# Side-chain chemistry of a minibinder against a Shewanella DUF7716 protein

The site on the DUF7716 domain-containing protein from Shewanella posed a mixed chemical problem. A strand offered backbone hydrogen bonds, the helices around it presented hydrophobic side chains, and acidic residues lay among both. A partner had to cover the nonpolar surface without stranding polar groups away from water.

Target sequence: MHKSQPNCCKNNHETSTRPNMRDLSDAEIDAFEDGLGRSDYGYLLNTDQIEDVIANLKQQKAQPSEQELLEAIIFYYERDAFIDI

Starting 94-residue minibinder: EEEEIIIIIILIIIIIIKLRKSDDLSFNIKNSPNKLTVEITDKNGKDTPKFEFVATRDGDNYGFFYKFLSENPSSSSIRLPLLILLQIIKQLLQ

A model of the two together, with the target as the first chain:
Amino acid sequence: MHKSQPNCCKNNHETSTRPNMRDLSDAEIDAFEDGLGRSDYGYLLNTDQIEDVIANLKQQKAQPSEQELLEAIIFYYERDAFIDI
Amino acid sequence: EEEEIIIIIILIIIIIIKLRKSDDLSFNIKNSPNKLTVEITDKNGKDTPKFEFVATRDGDNYGFFYKFLSENPSSSSIRLPLLILLQIIKQLLQ
Repeated sequence: MHKSQPNCCKNNHETSTRPNMRDLSDAEIDAFEDGLGRSDYGYLLNTDQIEDVIANLKQQKAQPSEQELLEAIIFYYERDAFIDI
Repeated sequence: EEEEIIIIIILIIIIIIKLRKSDDLSFNIKNSPNKLTVEITDKNGKDTPKFEFVATRDGDNYGFFYKFLSENPSSSSIRLPLLILLQIIKQLLQ
């Protein structure tokens, strides 16, 4: 939706029945993530970390293949360090 | 709001289409609030990984979590969840 138009109360847009992470405060997001840990979810990575891995790999090879990107991400996940190729 | 979950679901569907490099694999996707369950089955239907994939959002930064649902996670290495995550990030960066 481009610019959302202010609607009067009688013309409310329906919201999705699914929970919306955008509506959560920082504290609510933290609580949700704590609940994931209690349910045995493991953390993978966040987008900032993936972007950092990709940027580091591109400093070493301008056009890394998808397999090279994947190996760099796995290395980072397992070693908490950037791969050297 | 509902955009984050819907976007992630759409990206994972696209990724599954791209990851179908073998006719022997099928993907089953079920969604529910705040999580996406991915089940991968070969033609024999046994001993395939099943995991849940959940995303959280903090501004423009998405955090990703996983949980293997099978009791035997031996070949259920971190490789497939991270491959899916790489594909999601590639789509988000476009």

Nothing was tested at the bench; all structures and effects on binding were computed. A script chose the swaps, and each variant was compared with the best design so far, called the parent. Residues belong to the binder unless identified as the target's.

## 1. F64M/L83I/L85M

In strand 4, F64 paired with the backbone of target L44 and L45. In helix 2, L83 touched target L70, and L85 touched target L44 and I50. Predicted binding was weaker after these swaps, and the parent was kept. The contacts persisted, with M85 also reaching target L45, so they did not explain the decline.

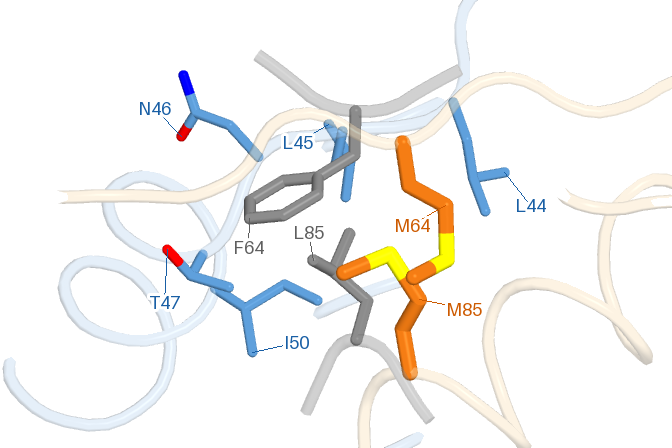
F64M/L85M near target L44, L45 and I50, with old side chains gray, new ones orange and target residues blue. Each close-up shows one of several predicted models, with close polar atoms joined by dashes; the text goes by what most predictions agree on, which may be fewer bonds.

## 2. I15R/L93N

I15, in helix 1, had no lasting target contact, while L93, in helix 2, rested against target E51. The pair was computed to be favorable and was carried forward. The binder shifted, with R15 grazing target E66 and N93 grazing target E51. Polar side chains may have suited these acidic neighbors, although neither swap was isolated.

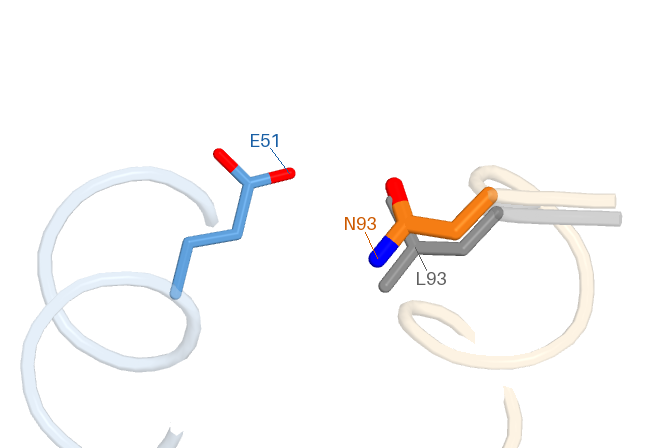
L93N beside target E51, with the old binder laid onto the new pose.

## 3. N31Q/F64S

N31 lay off the interface in strand 1, whereas F64 supplemented its backbone pairing by leaning on target L44 and T47. Predicted affinity was lower, and the variant was dropped. S64 preserved the pairing and also hydrogen-bonded to the backbone of target L45, but lost the contact with target T47. Serine probably replaced the ring's hydrophobic bulk poorly, though N31Q could have contributed.

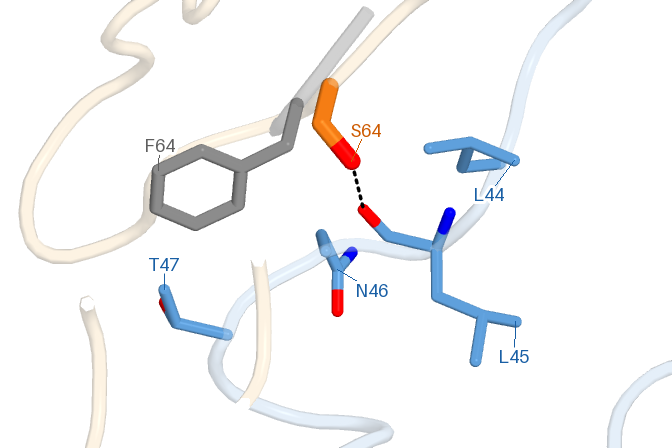
F64S alongside target L44, L45, N46 and T47.

## 4. S26P/R79K/L86M

S26, in strand 1, made no persistent contact. In helix 2, R79 formed a salt bridge with target E71, and L86 nestled among target L69, L70 and I73. The variant had weaker predicted binding and was set aside. In a shifted pose, M86 kept its partners, but K79 lacked the bridge and Y66 lost a hydrogen bond to target Y77. Proline disturbing the strand and methionine fitting less well were both plausible causes.

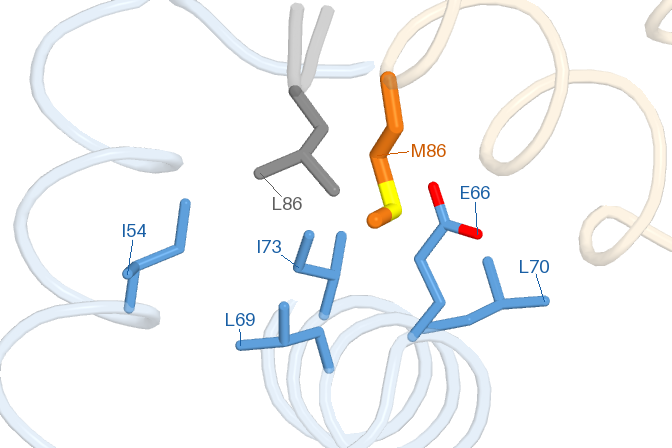
L86M among target I54, L69, L70 and I73.

## 5. D23P/N28D/N61R

D23 and N28 were outside the interface, while N61, in strand 4, hydrogen-bonded to target T47 and D48. Predicted affinity was about the same, so the parent stayed. R61 exchanged those bonds for salt bridges with target D48 and E51, perhaps an even trade.

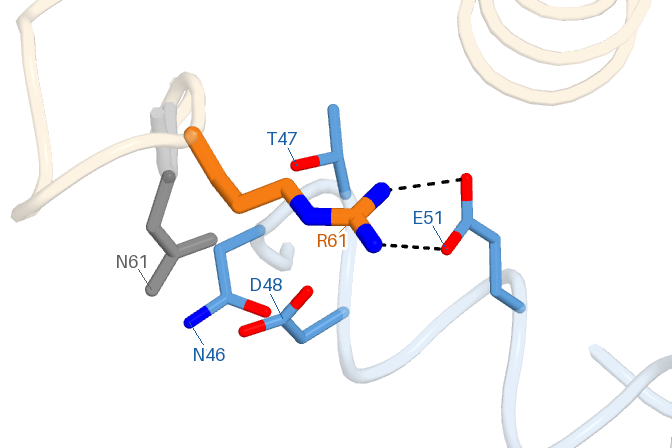
N61R near target T47, D48 and E51.

## 6. I10Y/D58L

I10, in helix 1, had no regular partner, and D58, in strand 3, placed its negative charge near target D26. The swaps were computed to be roughly neutral and were not retained. The pose moved, and L58 only brushed target M21, I29 and E33. Removing the like charge was apparently insufficient in this combination.

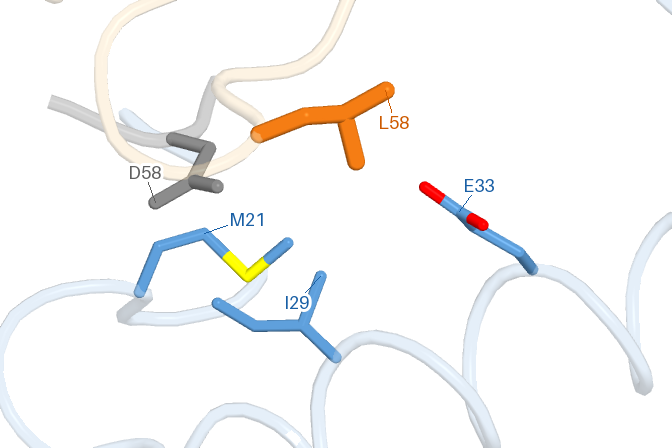
D58L near target M21, I29 and E33, with the old binder laid onto the new pose.

## 7. G63Y/L86H

G63, in strand 4, lightly touched target L45 and N46, while L86 met target L69, L70 and I73. This combination was computed to be unfavorable and was discarded. Y63 lay against target Y43 and N46, but H86 lost target L70. A polar imidazole likely suited that aliphatic patch poorly, although the added bulk at position 63 could also have mattered.

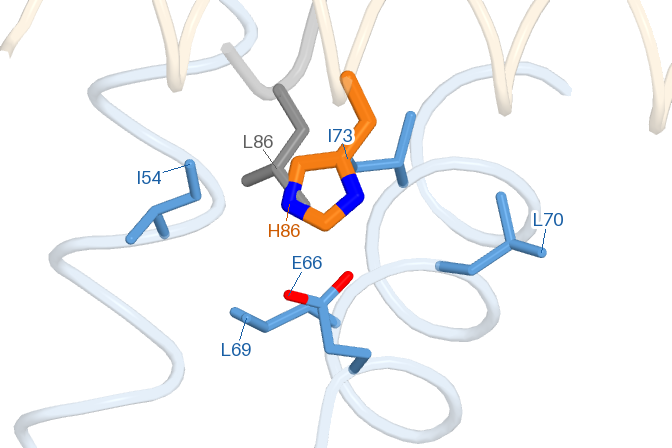
L86H among target I54, L69, L70 and I73.

## 8. S26T/K90L

S26 lay off the interface, and K90, in helix 2, formed a salt bridge with target E66. Predicted binding hardly changed, leaving the parent in place. L90 still touched target E66, suggesting that the charge pair was replaceable, as salt bridges exposed to water often are.

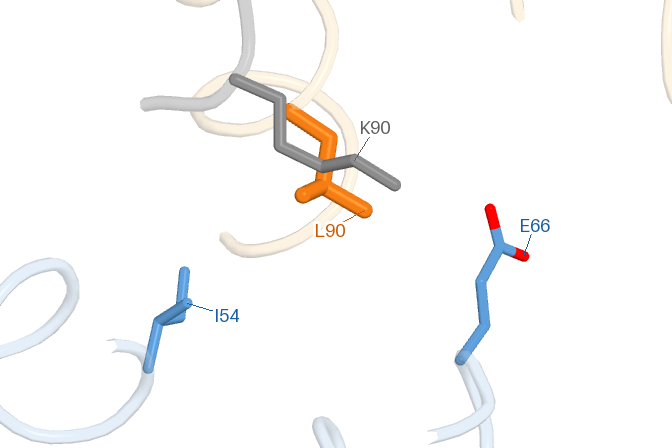
K90L near target I54 and E66, with the old binder laid onto the new pose.

## 9. S32D/L85A

S32, in strand 1, had no stable contact, whereas L85 pressed against target L44 and I50. Predicted affinity was higher, and this variant became the parent. D32 remained off the interface, and A85 only skimmed target I50. As the binder resettled, F64 reached target I50 and L82 reached target L45, while N61 lost its bonds to target D48. The smaller side chain may have let its neighbors seat better, but a contribution from S32D could not be excluded.

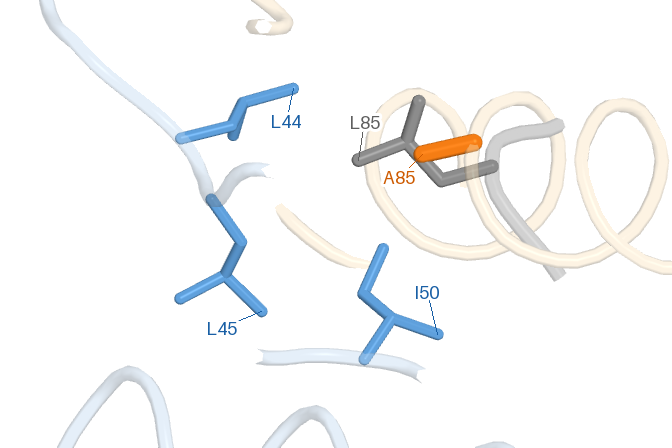
L85A beside target L44, L45 and I50.

## 10. F65Y/Y66E

In strand 4, F65 touched target E33, L36, Y41 and Y43. Y66 paired with the backbone of target G42, contacted target Y43 and L44, and hydrogen-bonded to target Y77. Little changed in predicted affinity, and the parent was retained. Y65 kept most of its neighbors, while E66 held only the backbone pairing and target L44. The ring at position 66 therefore seemed dispensable in this setting.

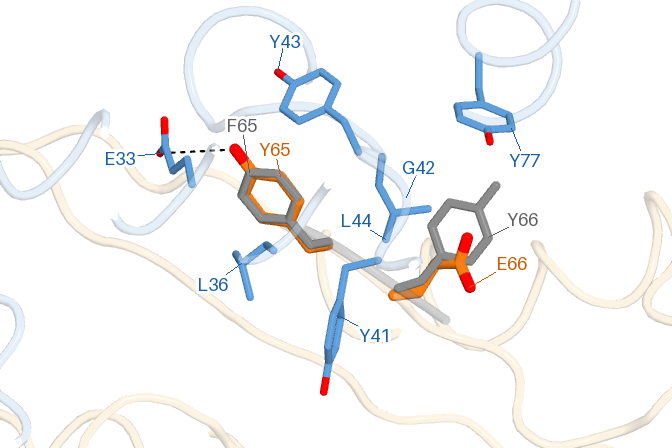
F65Y/Y66E near target L36, Y41, G42, Y43, L44 and Y77.

## 11. F65Q/L82R

F65 lay against the target surface around L36 and Y43, and L82, in helix 2, contacted target L44, L45, I73, I74 and Y77. Predicted binding was far weaker, and the variant was rejected. No reliable arrangement of the complex emerged, so new contacts could not be assigned. Burying a charge at position 82, losing the ring at 65, or both probably disrupted the hydrophobic center.

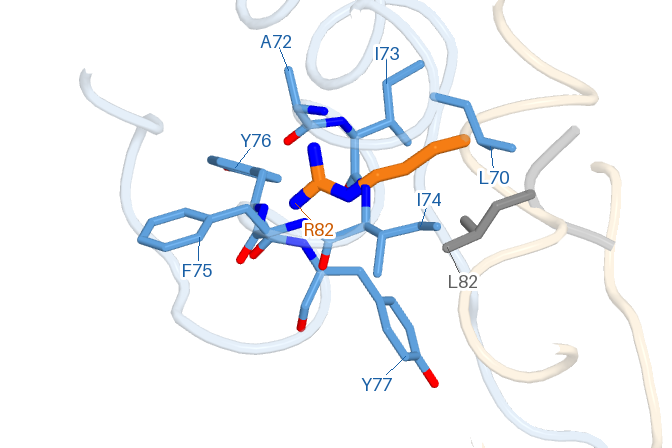
L82R near target I73, I74 and Y77, with the variant laid onto the parent's pose.

## 12. P33N/L82M

The loop residue P33 had no consistent contact, while L82 spanned the target's strand and a neighboring helix. The computed effect was about neutral, and neither swap was kept. M82 retained leucine's partners and added target L70, suggesting that another flexible nonpolar side chain could fill this space.

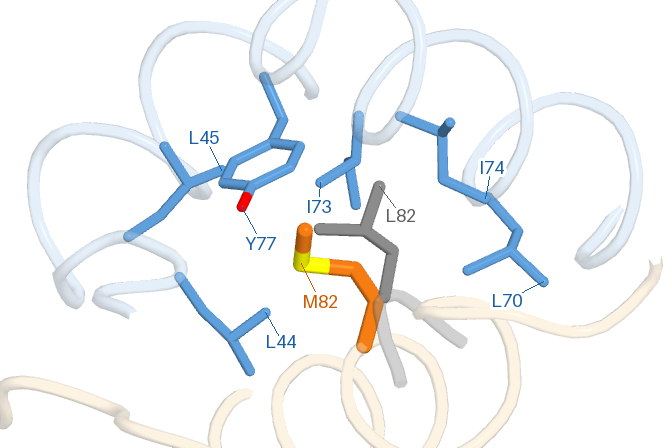
L82M among target L44, L45, L70, I73, I74 and Y77.

## 13. Y62T/Y66E

Both tyrosines joined strand 4 to the target backbone, Y62 at target T47 and Y66 at target G42. The pair was computed to be strongly unfavorable and was abandoned. The binder could no longer be placed with confidence. Because Y66E had been tolerated alongside F65Y, suspicion fell on Y62T or the combined loss of both rings. Y62 had bonded through its backbone, so its ring may have supported the binder's own fold.

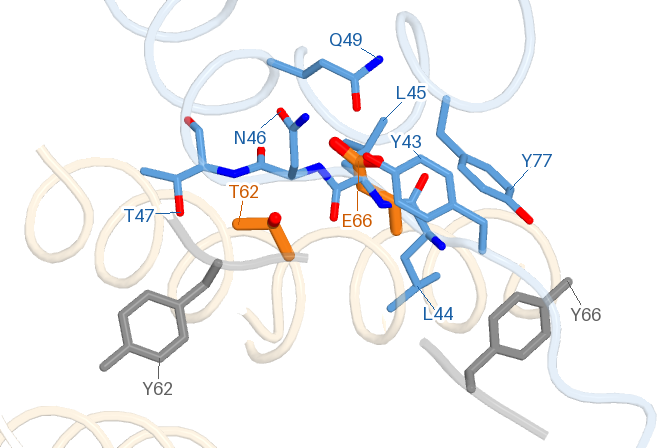
Y62T/Y66E near target Y43, L44, T47 and Y77, with the variant laid onto the parent's pose.

## 14. D58E/R79H

D58 touched target I29 and remained near target D26, while R79 bridged to target E71 and leaned on target I74. Predicted binding was essentially unchanged, and the parent stood. In the shifted pose, E58 preserved the like-charge pairing, and H79 kept only target I74. The bridge thus appeared nonessential, as did the bond from Y66 to target Y77, which also disappeared.

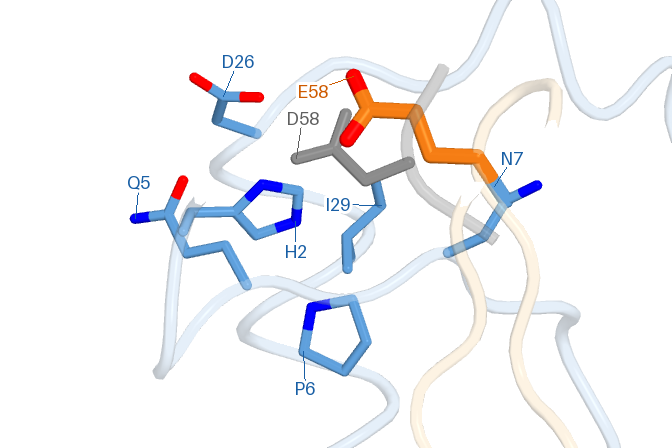
D58E near target D26 and I29.

## 15. E1R/D60G/Q87M

Of the loop residues, E1 had no settled contact and D60 grazed target T47. Q87, in helix 2, hydrogen-bonded to target E66. Predicted affinity stayed level, so the swaps were not adopted. The pose shifted, with R1 and G60 unengaged and M87 resting against target E66. The lost hydrogen bond had probably contributed little.

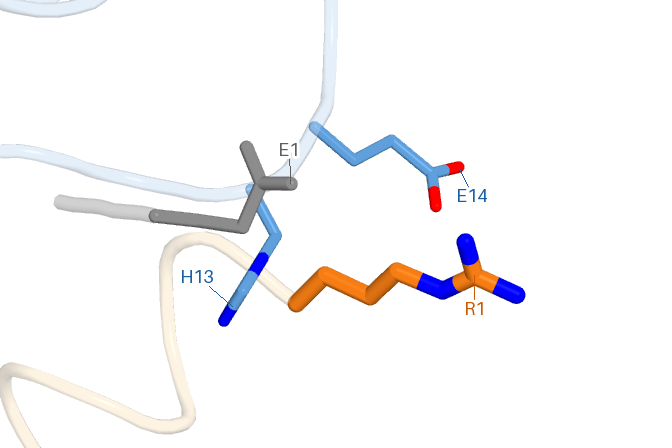
E1R with target H13 and E14, the old binder laid onto the new pose.

## 16. K35V/A55I/D58R

K35, in strand 2, brushed target Y41. In strand 3, A55 had no lasting contact, and D58 sat by target I29 and the acidic D26. Predicted binding was stronger, and the swaps were kept. R58 formed salt bridges with target D30 and E33, V35 met target F32, and I55 stayed unengaged. A shift in pose also brought P33, N34 and L86 against target M21, I29 and I54, respectively. Since variants with leucine or glutamate at position 58 had been neutral, charge attraction was a plausible contributor, though it was not isolated.

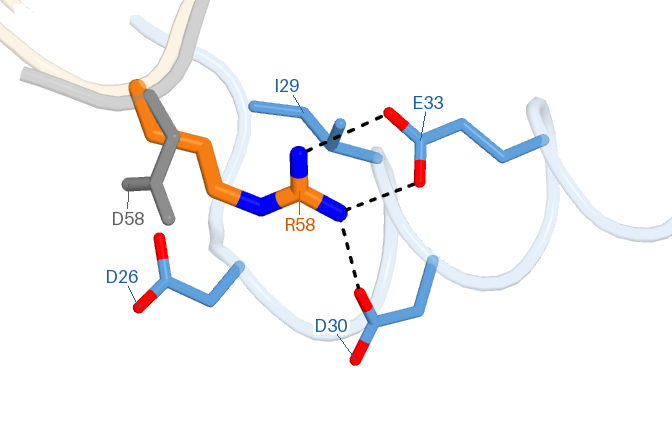
D58R near target D26, I29, D30 and E33.

## What the target favored

Variant 16 was the best design, carrying I15R/S32D/K35V/A55I/D58R/L85A/L93N. Its predicted binding was far stronger than that of the starting design, and its interface was modelled with confidence.

Final sequence: EEEEIIIIIILIIIRIIKLRKSDDLSFNIKNDPNVLTVEITDKNGKDTPKFEFVITRRGDNYGFFYKFLSENPSSSSIRLPLLIALQIIKQLNQ

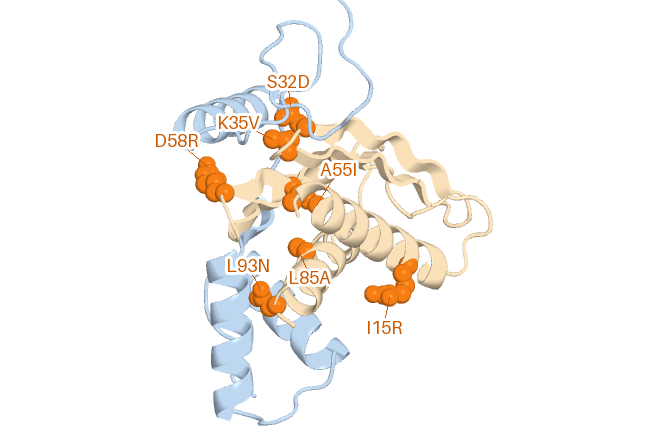
The final complex, with the target pale blue, the binder pale orange and side chains differing from the start as orange spheres.

The predictions favored a binder strand paired with the target backbone through positions 62, 64 and 66, ideally with aromatic residues at 62, 64 and 65. Beside it, they favored a helix with a nonpolar face: leucine or methionine at 82, leucine at 86 and a small alanine at 85. Toward the edges, the preferred combinations placed arginine at 58 near target D30 and E33, valine at 35 against target F32, and polar residues at 15 and 93. The polar contacts at 61, 79, 87 and 90 appeared replaceable.

The predictions argued against polar or charged residues at 64, 65, 82 and 86, against removing both tyrosines at 62 and 66, and possibly against proline within a strand. Because every variant combined swaps, these positional preferences remained inferences.